A phenylalanine on one helix of the target, the protein component of ribonuclease P from Baumannia cicadellinicola subsp. Homalodisca coagulata, gathers the CDR3 loop of a 126-residue nanobody around its ring. All structures and binding effects described here are computed rather than measured.

Target sequence: MVKLHFSRNLRLLKPDHFAFVFQKPKLVRIQQMVILGRINTLVYPRVGMIIAKKYIKLAHERNHIKRLIRESFRLNQHKLCIMDFIIIAKSGLTKMNNFDIIKALEKLWHRYYRL

Starting nanobody: EVQLVESGGGVVQPGGSLRLSCAASGFTVSDDILYWYRQAAGIERELIASILESGTTYYVDSVKGRFTISRDNSENTMYLQMNSLRAEDTGLYYCAKPDIEPILPPGSPRSNYLVWGQGTLVTVSS

In silico complex, binder last:
Amino acid sequence: MVKLHFSRNLRLLKPDHFAFVFQKPKLVRIQQMVILGRINTLVYPRVGMIIAKKYIKLAHERNHIKRLIRESFRLNQHKLCIMDFIIIAKSGLTKMNNFDIIKALEKLWHRYYRL
Amino acid sequence: EVQLVESGGGVVQPGGSLRLSCAASGFTVSDDILYWYRQAAGIERELIASILESGTTYYVDSVKGRFTISRDNSENTMYLQMNSLRAEDTGLYYCAKPDIEPILPPGSPRSNYLVWGQGTLVTVSS
Repeated sequence: MVKLHFSRNLRLLKPDHFAFVFQKPKLVRIQQMVILGRINTLVYPRVGMIIAKKYIKLAHERNHIKRLIRESFRLNQHKLCIMDFIIIAKSGLTKMNNFDIIKALEKLWHRYYRL
Repeated sequence: EVQLVESGGGVVQPGGSLRLSCAASGFTVSDDILYWYRQAAGIERELIASILESGTTYYVDSVKGRFTISRDNSENTMYLQMNSLRAEDTGLYYCAKPDIEPILPPGSPRSNYLVWGQGTLVTVSS
């Protein structure tokens, strides 16, 4: 059975997991968001997020962006390289509608697909 | 320009205490993830403590309960309070943060996206 769950083990929860990626990442980006990636030693990809208050001041907007990112990762998880990913939101993201955010995420994820 | 400057290192006896400072410029300490690393002689730098922008903290097991990370927004400074120091705590202590504010051109990867201070030496000896 193919599972598209976004379980806890798919999340980067500890700061040392974030530091691991920051030390030697690959980077893909648009003006509104960055996806860092680093090959991990697991058998599945993981995702973390940095959605800073200085860029996205309203909590409900930050939570909305988090939900879109989680859903996009959940749907793409089996196509991605086995990496730890960090998605970093910039201020312009809140001016995009949901469809455009999802399309942007898909374009960025495509740069990390397995062959 | 982002800069981090560590201070407060010194010589202390086992069981003693020190308070390290990481003075920040070019960003606000409450807006980013901040790290403390240490480097013993002949060993790569190891992460020992971190604080998220939310204030959530993390410690490696070897320092948990002895070290406390904190920050003071009015001084734009992060601190590491080190209690019950041991000889194995001897080393060069660095603060660090992610540096993703500069836009990098596509296809121009960096080998490391952490900004480091110069370090402050802690020596624990009898």

Numbering runs sequentially along each chain. That phenylalanine is target F22, contacted by binder P98, I100, Y113 and L114. Binder Y35, S50, L52 and Y58 surround target P15, while binder E101 forms a salt bridge with target K54. The starting nanobody is our first lead.

With E101→H in CDR3, the binder is expected to bind far less tightly. The glutamate pairs with target K54 and hydrogen-bonds to target Y55, and a mostly neutral histidine probably cannot replace its charge. The design has no reliable pose to confirm this, and E101 stays.

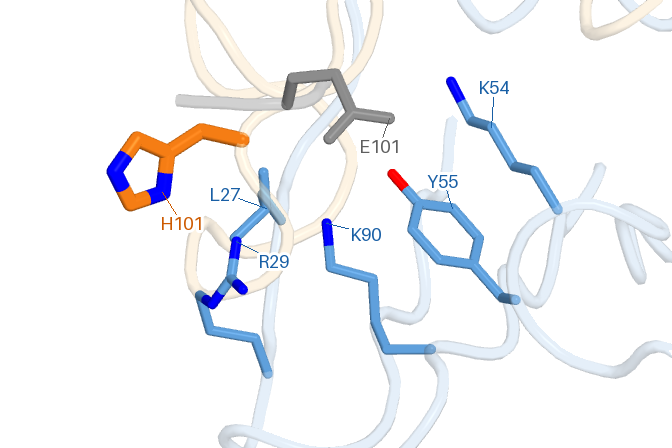
E101→H overlaid on the earlier pose, with the old side chain gray, the new one orange, and target residues including K54 and Y55 blue. In every panel, a dashed line is a polar contact in that particular model; some don't hold up in repeat predictions, and the text doesn't count them.

When it comes to P105→S in CDR3, predicted binding gets better. Proline makes no steady contact, whereas serine brings a backbone hydrogen bond to target R29, and binder I103 now rests against target F22 and I88. Removing the rigid ring may let the loop settle. This design becomes the current lead.

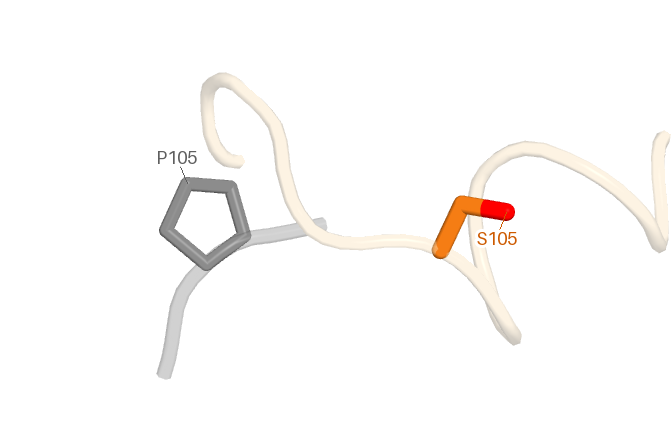
P105→S, with the earlier binder overlaid on the new pose and no target residue near enough to draw.

Modeling suggests that, upon Y58→S in CDR2, the binder loses affinity. Both side chains touch target P15, and binder I33 even gains contact with target F18, so the contacts do not explain the loss. Perhaps a broad ring covers proline better. Y58 is kept.

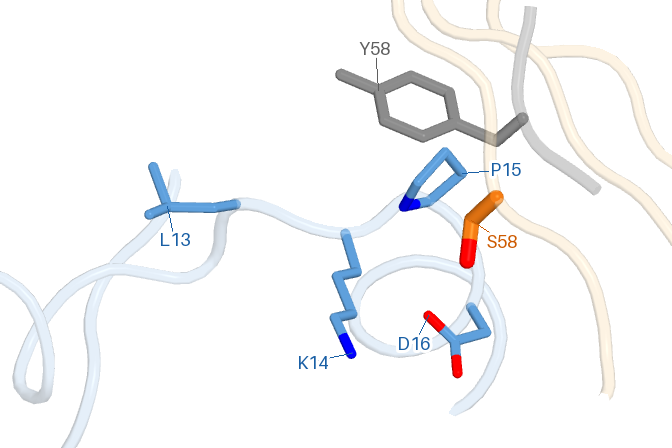
Y58→S beside target L13, K14, P15 and D16.

For L52→F and E53→P in CDR2, together with P109→R in CDR3, the computed verdict is improved binding. Leucine only grazes target P15, while phenylalanine lies against it, a common pairing of aromatic ring and proline. Positions 53 and 109 make no steady contact before or after. Binder I33 gains target F18, and binder S105 loses its bond to target R29. No single mutation can take the credit, and all three enter the current lead.

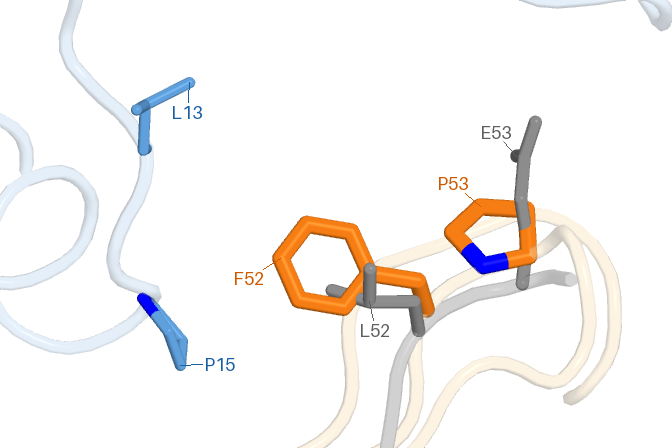
L52→F and E53→P with target L13 and P15.

With F52→H, the binder is expected to bind much more weakly. Histidine fails to hold the contact with target P15, and binder I103 loses target V34. A smaller, more polar ring seems a poor partner for this nonpolar patch, so F52 remains.

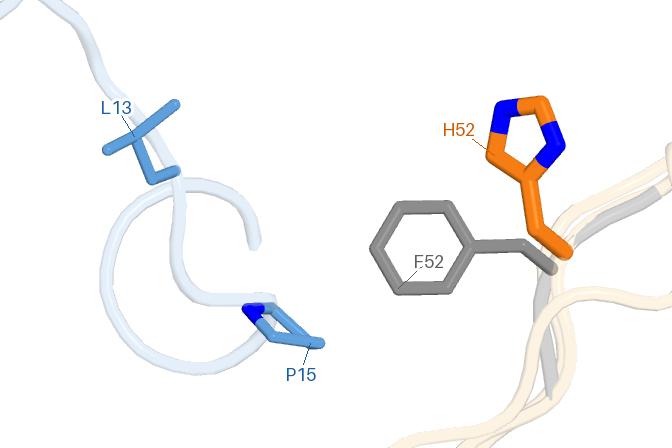
F52→H near target L13 and P15.

As for N112→G in CDR3, predicted binding gets worse. Asparagine leans on target Q23, whereas glycine merely brushes target F22 and Q23, and the pose shifts. Binder I100 trades target F22 for V34, and binder E101 leaves target K54 and Y55 for a salt bridge with K90. The asparagine, which may help position the loop, is retained.

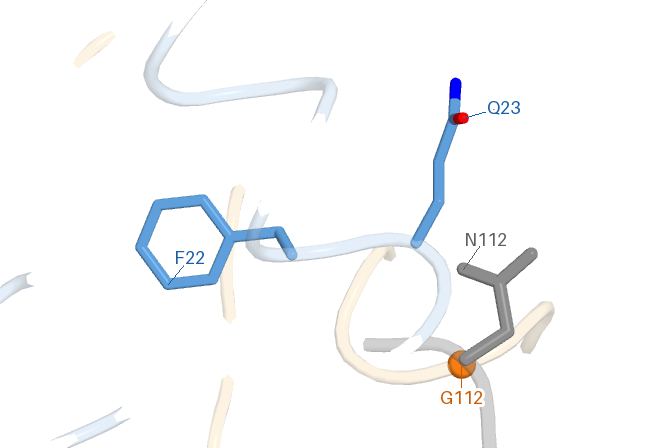
N112→G beside target F22 and Q23.

Modeling suggests that, upon N112→Y, the binder loses a great deal of affinity. The bulky ring may not fit where asparagine meets target Q23, although the pose is too uncertain to tell. The current lead stands.

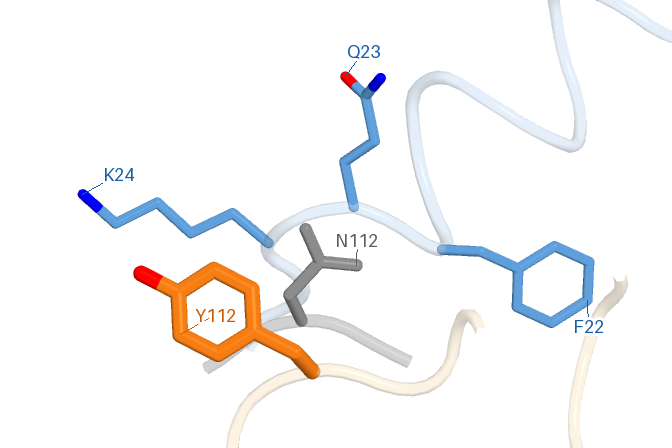
N112→Y with target F22, Q23 and K24.

For Y35→F in CDR1, Y58→F in CDR2 and P98→A in CDR3, the computed verdict is much worse binding. In the current lead, Y35 hydrogen-bonds to the backbone of target P15 and A19, Y58 touches target P15, and P98 meets target F22. Phenylalanine lacks the hydroxyl for those bonds, and alanine offers less surface than proline. With no dependable pose and three changes at once, the cause stays open, and none is kept.

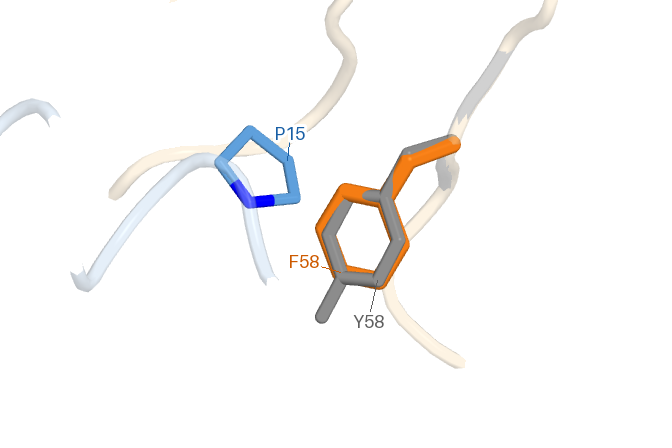
Y58→F overlaid on the earlier pose beside target P15.

With P98→L alone, the binder is expected to bind far less tightly. Leucine still touches target F22, but binder L114 no longer does, and binder Y35 loses its bond to the backbone of target A19. Compact, rigid proline may let its neighbors sit properly, and it stays.

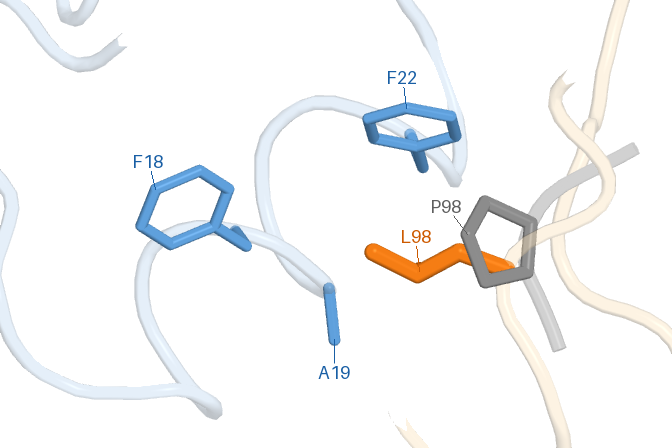
P98→L among target F18, A19 and F22.

When it comes to F52→Y in CDR2 with S105→T and S111→Y in CDR3, predicted binding gets much worse. Y52 keeps contact with target P15 and hydrogen-bonds to the backbone of target L13. T105 makes a backbone hydrogen bond to target R29, which serine only skims, and position 111 still just grazes target Q23, K24 and P25. These contacts leave the loss unexplained, a reminder that extra hydrogen bonds guarantee nothing. The design is set aside.

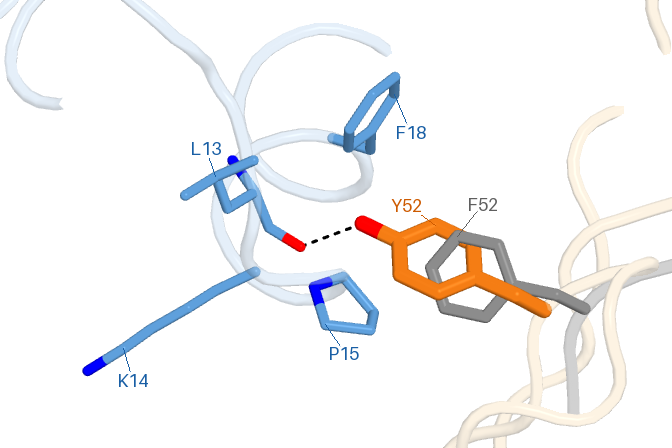
F52→Y with target L13, K14, P15 and F18.

Modeling suggests that, upon S50→W in CDR2 with P106→S and N112→S in CDR3, affinity falls sharply. Tryptophan extends the contact with target P15 to D16, S106 gives up a faint touch on target R29, and S112 adds bonds to the backbone of target F22 and Q23. Despite further gains elsewhere, binder I33 loses target F18, binder Y58 loses target P15, and binder Y35 loses its bond to target A19. Tryptophan may crowd these neighbors, but its effect is not isolated. All three are dropped.

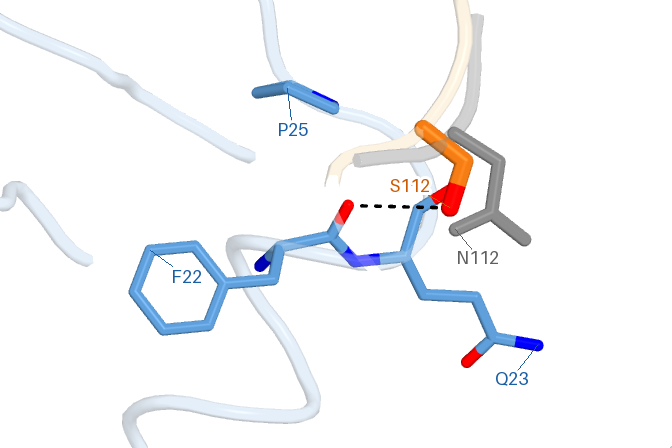
N112→S beside target F22, Q23 and P25.

For P98→V, I103→W and P106→E, all in CDR3, the computed verdict is far weaker binding. In the current lead, P98 meets target F22 and P106 grazes target R29, while I103 nestles among target F22, V34, L36 and I88. Tryptophan could overfill that hydrophobic hollow, but no trustworthy pose emerges and the other mutations may contribute. The current lead is unchanged.

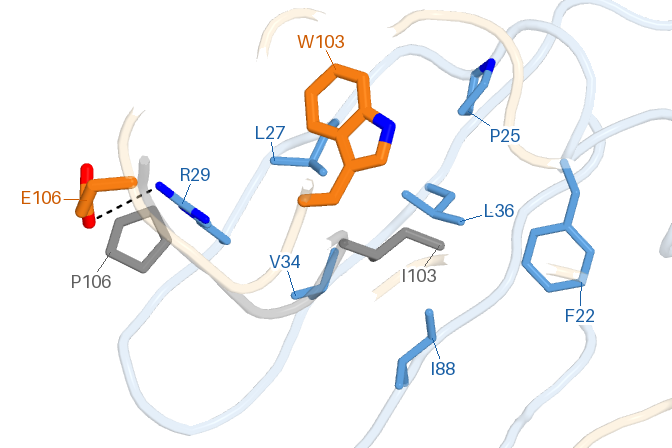
I103→W and P106→E with target residues including F22, R29, V34, L36 and I88.

With P102→S in CDR3, the binder is expected to bind much more tightly. Proline brushes target R29, and serine has no steady contact. Binder D31 gains contact with target K54, while binder E101 loses its bond to target Y55. This exchange hardly explains so large a gain, though the loop may be less strained. The design becomes the current lead.

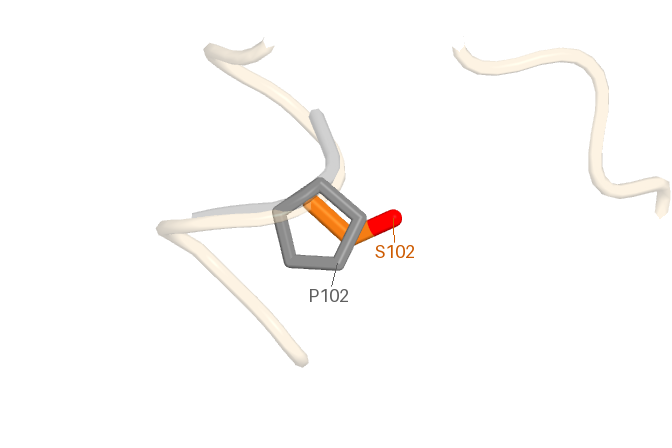
P102→S, with no target residue close enough to draw.

Turning to I33→W in CDR1 with P98→V and E101→M in CDR3, predicted binding gets worse. Tryptophan keeps target F18 and adds P15 and I50, and valine still meets target F22, but methionine forfeits the salt bridge to target K54. Binder I100 also loses target F22 and I88, and binder Y35 its bond to target A19. The losses apparently outweigh the added surface, and nothing is carried forward.

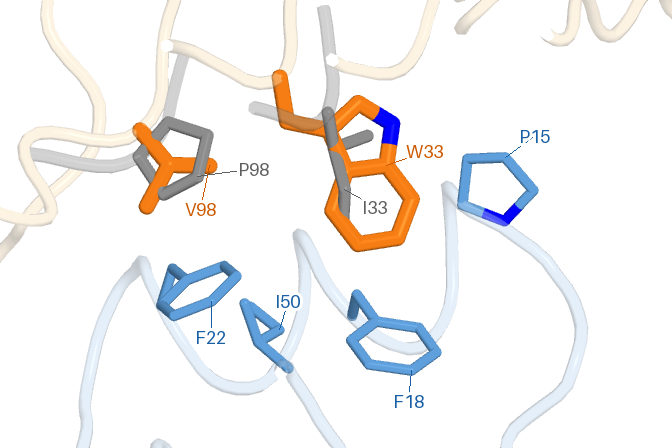
I33→W and P98→V with target P15, F18, F22 and I50.

Modeling suggests that, upon N112→L, the binder loses affinity. Position 112 and binder L114 both let go of target Q23, binder Y113 loses its backbone bond with target F22, and binder D31 leaves target K54. New contacts from binder F52 and Y58 seem not to compensate. Leucine resembles asparagine in size, so polarity probably matters here too. N112 stays.

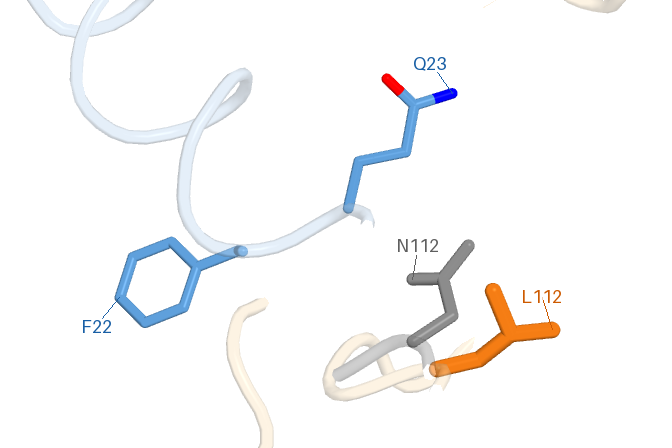
N112→L next to target F22 and Q23.

The best design of the series carries L52→F, E53→P, P102→S, P105→S and P109→R. It is predicted to bind far better than the start, with a confidently modeled interface.

Final nanobody: EVQLVESGGGVVQPGGSLRLSCAASGFTVSDDILYWYRQAAGIERELIASIFPSGTTYYVDSVKGRFTISRDNSENTMYLQMNSLRAEDTGLYYCAKPDIESILSPGSRRSNYLVWGQGTLVTVSS

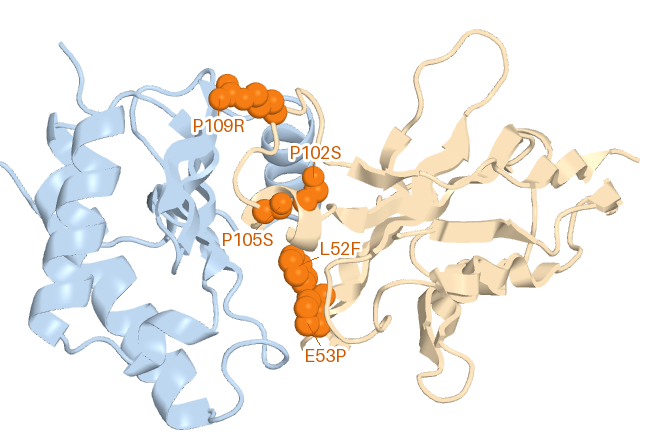
The final complex, with the target pale blue, the binder pale orange, and side chains that differ from the start as orange spheres.

Against this target, the predictions favor a binder that surrounds target F22 with moderately sized nonpolar side chains: P98, I100, I103 and L114, with I103 also reaching target V34, L36 and I88. Around target P15 they favor aromatic rings at binder Y35, F52 and Y58, with Y35 also bonding to the helix backbone. They prefer the small polar amide of binder N112 beside target Q23, the backbone bond from binder Y113 to target F22, and the negative charge of binder E101 facing target K54. Serine fares better than proline at binder positions 102 and 105, yet proline is preferred at 98.

The binder mutations to avoid are histidine at 52 or 101, serine at 58, leucine at 98, and glycine, tyrosine or leucine at 112. Designs with tryptophan at 33, 50 or 103 are also predicted to bind more weakly, though each carries other mutations that could be responsible.